Interviewer: The target is the Na+-translocating membrane potential-generating system MpsC domain-containing protein from Peptococcaceae.

Target sequence: MSSRKERTAGDDYLGDVKQEIIRCYNQVNQRIFNIGTKWVKVELSDHYIFVIAKHRRVAGNAIVDQKLPILSRMVDVVLLDEFKESLNIELSRQLNLDIETVLKDYDPLTELAGTLIVLNKPL

Starting minibinder: SDYEAKMERFEKLIEEMEKLGIPAESIAAVSALFIDVIEGGDGNDRLAEILLEVIEEFVDSKIRKSDD

Predicted starting complex, target first:
Amino acid sequence: MSSRKERTAGDDYLGDVKQEIIRCYNQVNQRIFNIGTKWVKVELSDHYIFVIAKHRRVAGNAIVDQKLPILSRMVDVVLLDEFKESLNIELSRQLNLDIETVLKDYDPLTELAGTLIVLNKPL
Amino acid sequence: SDYEAKMERFEKLIEEMEKLGIPAESIAAVSALFIDVIEGGDGNDRLAEILLEVIEEFVDSKIRKSDD
Repeated sequence: MSSRKERTAGDDYLGDVKQEIIRCYNQVNQRIFNIGTKWVKVELSDHYIFVIAKHRRVAGNAIVDQKLPILSRMVDVVLLDEFKESLNIELSRQLNLDIETVLKDYDPLTELAGTLIVLNKPL
Repeated sequence: SDYEAKMERFEKLIEEMEKLGIPAESIAAVSALFIDVIEGGDGNDRLAEILLEVIEEFVDSKIRKSDD
């Protein structure tokens, strides 16, 4: 019985899928927020794609938060919704995924973003 | 142009915020955000439109409260 993990053809495919998800995530993040990510990690399951990323908050909205916090929250919600829609479109196009929903949240104190992508069919 | 139309809408929103007594430094912060969006990279037309709609709703909500 092997004590080592060995890559199989399936593992190579999943690795390629992870890299494409990272590329799509970074493209959408740059397009919407005009900032890069410090890092992005992807975990795959049959029906689920989980993405954790670290990136700074949009600097302009942080300043608005100091002066007009209600407006800042309205902006954050709408931008988050736009990110989720753009990511859905990009992943569906590039990977031919059948996405049921995208759930996303961001914690500015830790600079961590979490995204859960739920598929109608397994990878 | 679509850029000029968006700038005109935003300038009217600045006037409304001034009438509402919103402090100049607060208006400057909103203006900096809008300028960063409208003059930034690809796809900015959609994001600029979203930002204008959010700011319009914010201003409209302040007008409704001031009328009460």

Designer: Every structure here is computed, and every gain, loss or lack of change is an estimate from calculation, not a measurement.

Interviewer: The starting design is the first template. What does Val54Gly do, given that the binder's Val54, on helix 3, rests against target Met74, Val75 and Val78?

Designer: Predicted binding is sharply reduced, and no reliable bound arrangement emerges. Glycine probably leaves a hollow over this hydrophobic patch, and its flexibility may also loosen the helix.

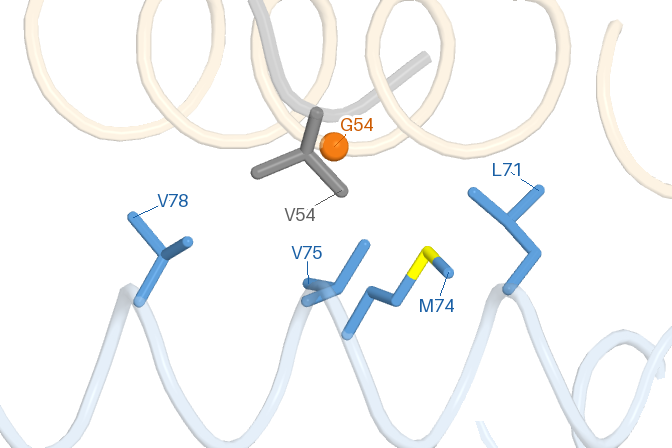
Val54Gly beside target Leu71, Met74, Val75 and Val78, with the old side chain gray, the new one orange and target residues blue. Here and below, any dashes link polar atoms that lie close in one sampled model; some don't hold up in repeat predictions, and the text doesn't count them.

Interviewer: Next come Ser26Gln and Leu33Ile, both on binder helix 2. Ser26 touches target Leu68, while Leu33 meets target Gly60 and Val64.

Designer: The pair is strongly disfavored by the calculation, which cannot place the binder with confidence. Glutamine's length or isoleucine's branching near the backbone could spoil the fit, but their effects cannot be separated.

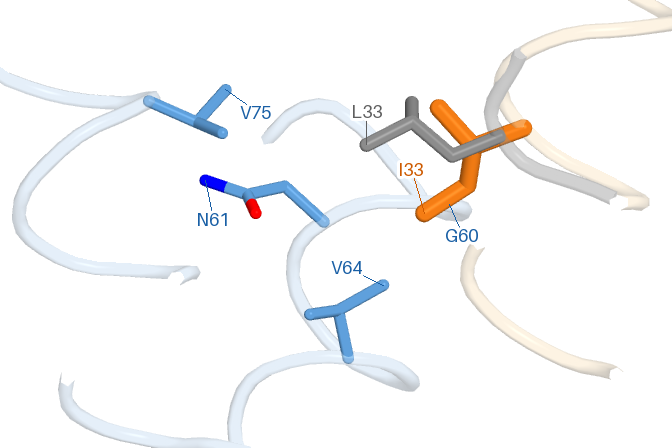
Leu33Ile laid onto the template's pose, near target Gly60, Asn61, Val64 and Val75.

Interviewer: What about Leu33Val with Val54Leu? Leu33 faces target Gly60 and Val64, and Val54 faces target Met74, Val75 and Val78.

Designer: The modelled interaction gets much weaker, with no dependable pose. Both positions stay hydrophobic, so shape seems to matter, although either the shortened or the lengthened side chain could be responsible.

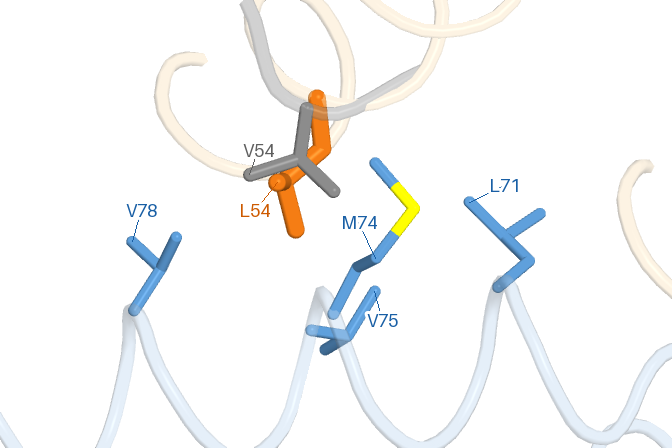
Val54Leu with target Leu71, Met74, Val75 and Val78.

Interviewer: Binder Arg46 forms a salt bridge with target Glu82, and binder Leu51 contacts target Val75. How do Arg46Ile and Leu51Glu fare together?

Designer: They are predicted to impair binding severely, and the binder's placement becomes uncertain. Isoleucine cannot form the salt bridge, and glutamate brings charge to a nonpolar surface. Either could be costly.

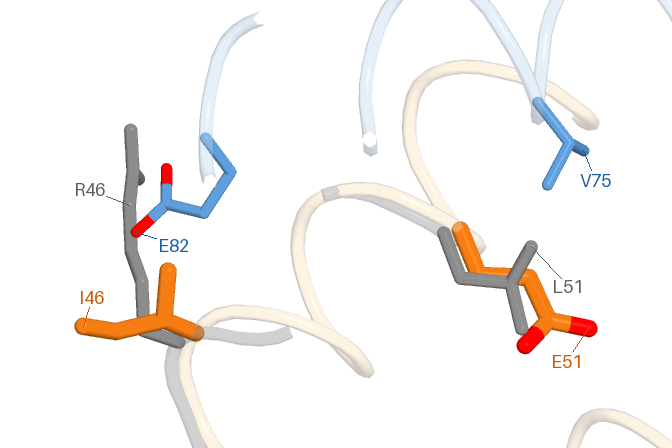
Arg46Ile and Leu51Glu laid onto the template's pose, with target Val75 and Glu82.

Interviewer: Binder Ala29 lies against target Ile63 and Val64. What happens with Ala29Met?

Designer: Predicted binding drops steeply, leaving no trustworthy model of the complex. Methionine suits such neighbors chemically, so I suspect there is too little room for it where helix 2 approaches the target.

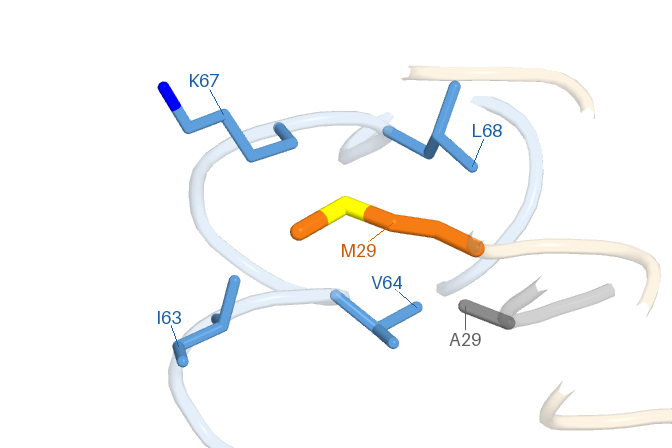
Ala29Met near target Ile63, Val64, Lys67 and Leu68.

Interviewer: This round combines Val30Phe and Arg46His. Val30 touches target Val64 and Leu71, and Arg46 pairs with target Glu82.

Designer: The calculation heavily disfavors the combination and finds no convincing pose. The phenyl ring may crowd the interface, while histidine, shorter than arginine and mostly uncharged, is a poor partner for glutamate. Neither can be singled out.

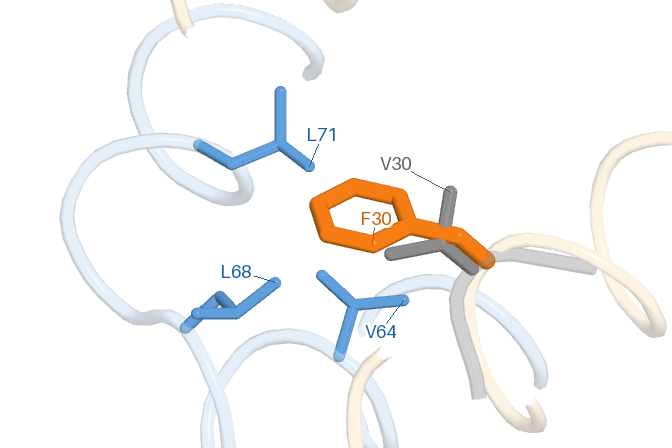
Val30Phe laid onto the template's pose, with target Val64, Leu68 and Leu71.

Interviewer: And Leu51Val, at the binder position that contacts target Val75?

Designer: Predicted binding is essentially unchanged, although Val51 makes no persistent contact with the target. That contact appears dispensable in this template, at least with a smaller hydrophobic replacement. The template keeps leucine.

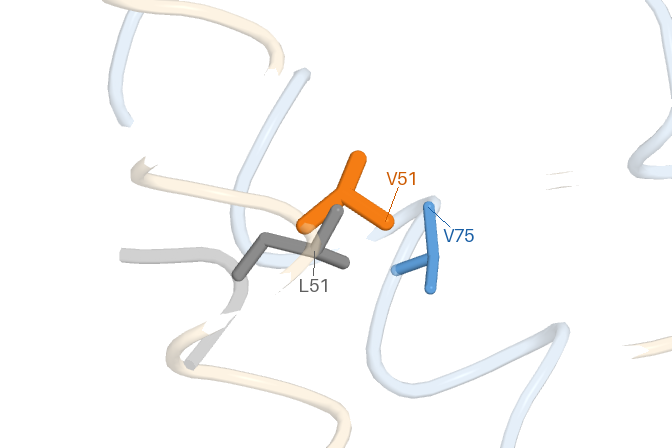
Leu51Val beside target Val75.

Interviewer: How about Ala29Val, where the alanine's methyl group meets target Ile63 and Val64?

Designer: It is predicted to impair binding greatly, and the binder again lacks a reliable position. Even valine seems too bulky here, and its branched side chain also suits a helix less well than alanine's.

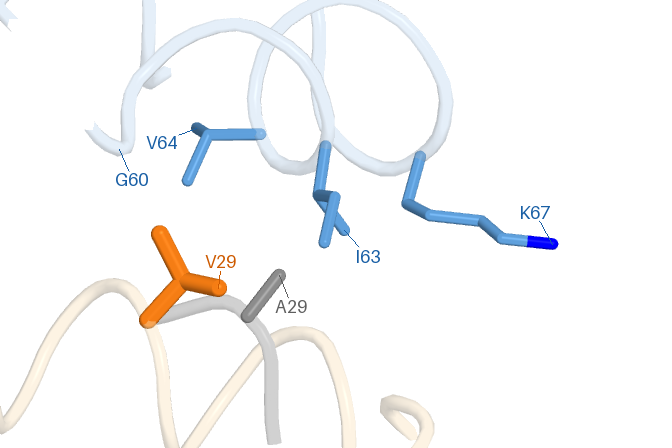
Ala29Val with target Gly60, Ile63, Val64 and Lys67.

Interviewer: Ala29Gly removes that same methyl group from beside target Ile63 and Val64. What follows?

Designer: The modelled interaction gets much stronger, and this becomes the template. Gly29 only grazes target Asn61, Ile63 and Val64. Taken with the methionine and valine results, this suggests that losing the side chain lets helix 2 settle closer to the target. Making room can apparently outweigh a direct hydrophobic contact.

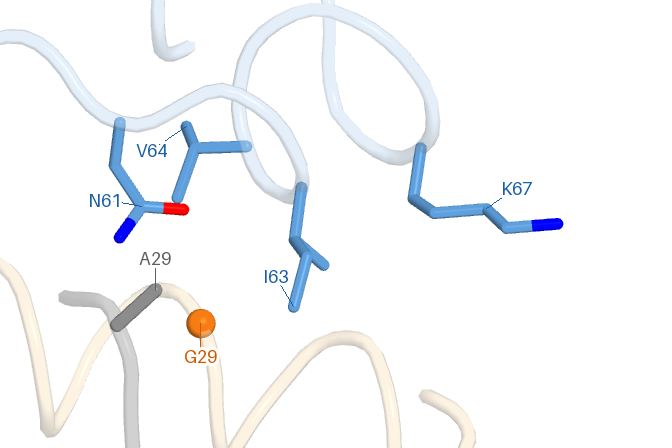
Ala29Gly near target Asn61, Ile63, Val64 and Lys67.

Interviewer: In the Gly29 template, binder Phe58 sits against target Leu71 and Met74. What does Phe58Tyr do?

Designer: The calculation shows no real preference, so phenylalanine stays. Tyr58 keeps those contacts and also reaches target Ile70. The aromatic ring probably does the same job in both, with the hydroxyl tolerated but adding little.

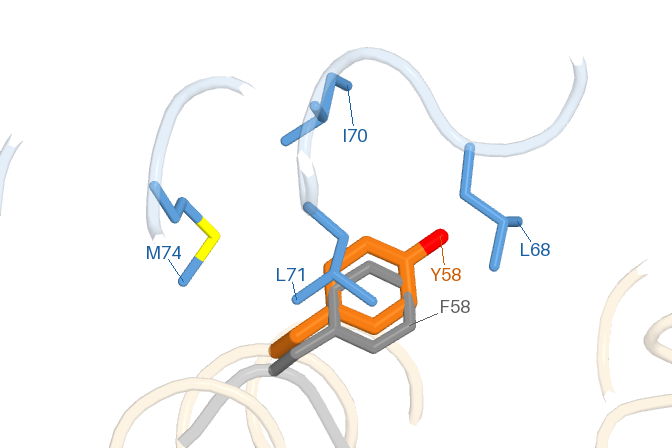
Phe58Tyr among target Leu68, Ile70, Leu71 and Met74.

Interviewer: Now take Leu33Asn with Leu51Phe. Leu33 currently lies along the target loop of Ala59, Gly60 and Asn61, and Leu51 touches target Ala59 and Val75.

Designer: Predicted binding is reduced. Asn33 hydrogen-bonds to the backbone of Ala59 and contacts Asn61, while Phe51 keeps Val75 but loses Ala59. Binder Arg46 also gains packing against target Glu82. The hydrogen bond may not repay the loss of leucine's nonpolar surface, or the ring may fit poorly.

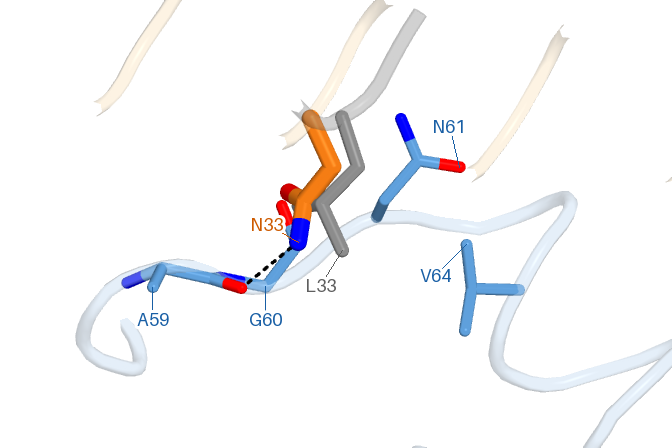
Leu33Asn with target Ala59, Gly60, Asn61 and Val64.

Interviewer: What about Ser26Ala with Leu33Met? Ser26 touches target Leu68, and Leu33 covers target Ala59, Gly60 and Asn61.

Designer: Predicted binding is improved, and both mutations join Gly29 in the template. Ala26 contacts target Lys67 as well as Leu68, and Met33 rests on Ala59 and Asn61. Binder Ile22 now reaches Leu68, and the backbone of Gly29 hydrogen-bonds to Asn61. Alanine favors a helix and flexible methionine may mold to the loop, but the credit belongs to the pair.

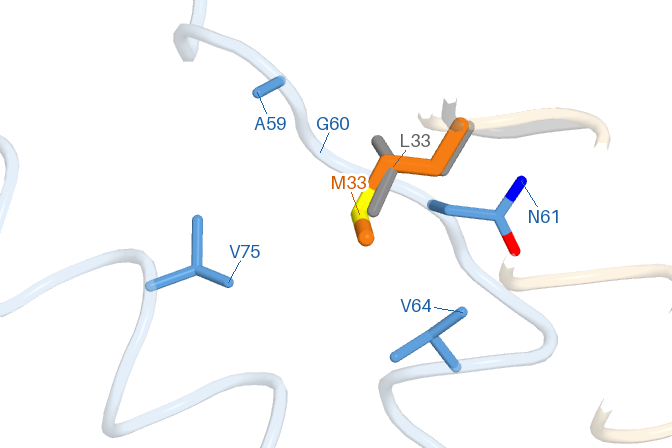
Leu33Met with target Ala59, Gly60, Asn61, Val64 and Val75.

Interviewer: Binder Val54 still lies against target Met74, Val75 and Val78. How does Val54Ala compare?

Designer: The modelled interaction is far weaker. Ala54 retains only the contact with Val75. Because alanine is good at forming helices, lost hydrophobic packing is the likelier cause, which would also fit the glycine result.

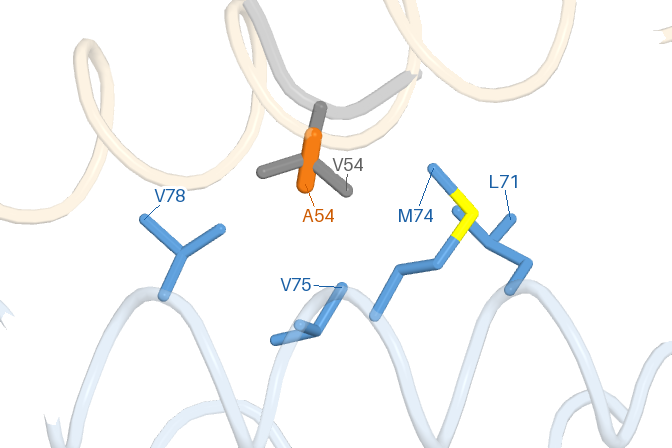
Val54Ala beside target Leu71, Met74, Val75 and Val78.

Interviewer: Binder Ile50 contacts target Leu79 and Glu82. What is the effect of Ile50Thr?

Designer: It is strongly disfavored by the calculation. Thr50 touches target Val78 instead, and the wider interface shifts. Binder Val30 gains contact with target Val64 and Leu71, and Met33 trades Ala59 for Val64. Gly29 loses its hydrogen bond to Asn61, and binder Leu47 leaves target Phe33. Isoleucine's larger nonpolar surface may hold the binder in register.

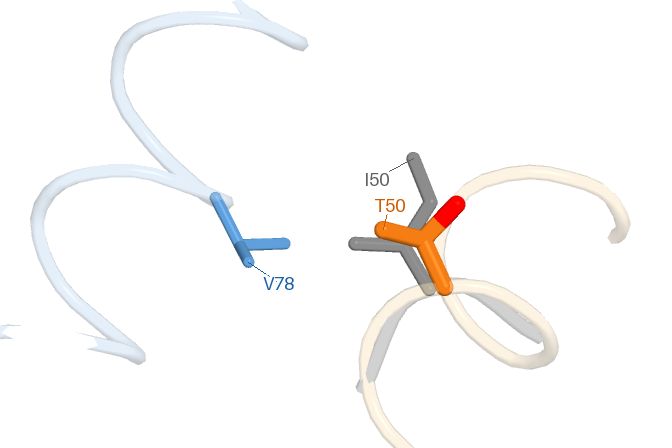
Ile50Thr near target Val78, with the earlier binder laid onto the new pose.

Interviewer: In the template, binder Val30 only brushes target Val64, Leu68 and Leu71. What comes of Val30Glu?

Designer: Predicted binding is greatly reduced. Glu30 lies against Leu71, probably putting a carboxylate in hydrophobic surroundings with nothing to offset its charge. A lightly touching position can still be selective about its chemistry.

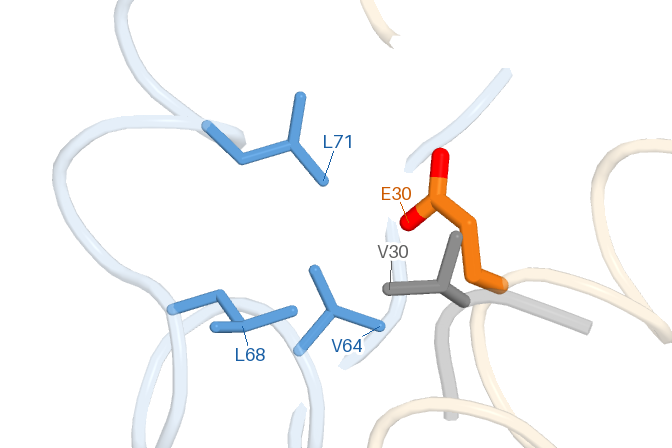
Val30Glu with target Val64, Leu68 and Leu71.

Interviewer: And Ile50His, replacing the isoleucine beside target Leu79 and Glu82?

Designer: The modelled interaction gets weaker. His50 makes only glancing contact with target Val78 and Glu82. The backbone of binder Gly43 and binder Asn44 gain hydrogen bonds to target Arg31, but Met33 again moves from Ala59 to Val64, Gly29 loses its bond to Asn61, and Leu47 parts from Phe33. The new polar contacts apparently cannot replace the isoleucine's fit.

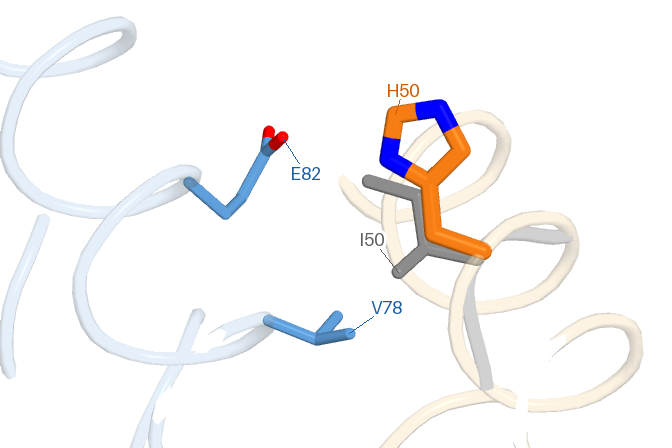
Ile50His near target Val78 and Glu82, with the earlier binder laid onto the new pose.

Interviewer: Binder Leu47 nestles against target Phe33, Val58 and Leu79. What does Leu47Asp do?

Designer: It is predicted to impair binding substantially. Asp47 touches target Ile32 and lies near the negative charge of Glu82. Binder Ile50 loses Leu79 and Leu51 loses Ala59, while Met33 gains target Val64 and Val75. Lost hydrophobic packing and charge repulsion probably both contribute.

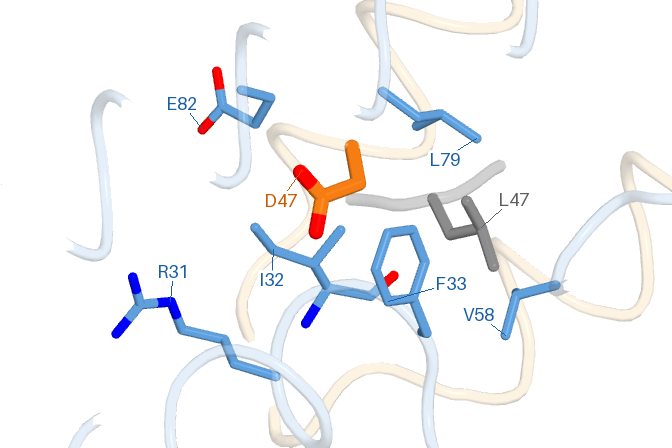
Leu47Asp among target Arg31, Ile32, Phe33, Val58, Leu79 and Glu82.

Interviewer: Consider Gly40Arg with Ile50Lys. Binder Gly40 just skims target Asn34, and Ile50 meets target Leu79 and Glu82.

Designer: The pair is disfavored by the calculation. Arg40 contacts Asn34 and hydrogen-bonds to the backbone of target Gln30 and Arg31. Lys50 touches target Val78 and forms salt bridges with Glu82 and Glu85. Yet the gains and losses at binder Gly29, Val30, Met33 and Leu47 match those seen with threonine. That points tentatively to losing Ile50, although Arg40 is never tested alone.

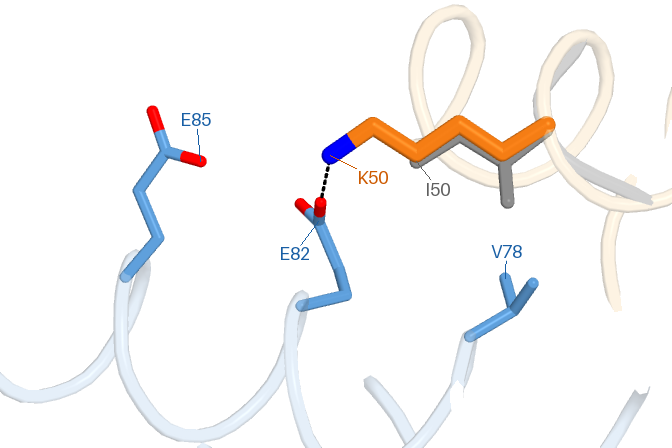
Ile50Lys near target Val78, Glu82 and Glu85, with the earlier binder laid onto the new pose.

Interviewer: Which design comes out best overall?

Designer: The template carrying Ser26Ala, Ala29Gly and Leu33Met. Its predicted binding is much improved over the start, and its interface is modelled with confidence.

Final sequence: SDYEAKMERFEKLIEEMEKLGIPAEAIAGVSAMFIDVIEGGDGNDRLAEILLEVIEEFVDSKIRKSDD

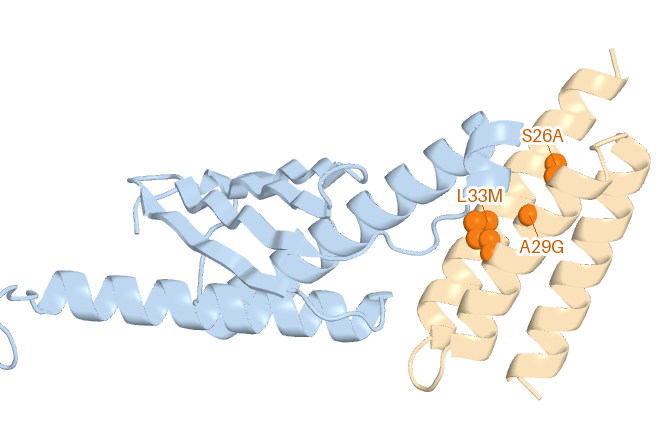
The final complex, with the target pale blue, the binder pale orange and the side chains that differ from the start as orange spheres.

Interviewer: So what does this target want from a binder?

Designer: On binder helix 2, the predictions favor a close fit, with glycine at 29 beside target Asn61, Ile63 and Val64. They favor small Ala26 against target Lys67 and Leu68 together with flexible Met33 along the target loop.

On helix 3, they favor well-fitted hydrophobic side chains: Leu47 against target Phe33, Val58 and Leu79, Ile50 against Leu79 and Glu82, and Val54 against Met74, Val75 and Val78. Position 58 accepts phenylalanine or tyrosine near target Leu71 and Met74, and 51 tolerated valine in the starting design. The final model also has salt bridges from binder Glu25 to target Lys67 and binder Arg46 to target Glu82, though neither is tested in isolation.

The predictions disfavor bulk at 29, shrinking 54, negative charge at 30 or 47, and polar replacements at 50, even when new hydrogen bonds or salt bridges come with them.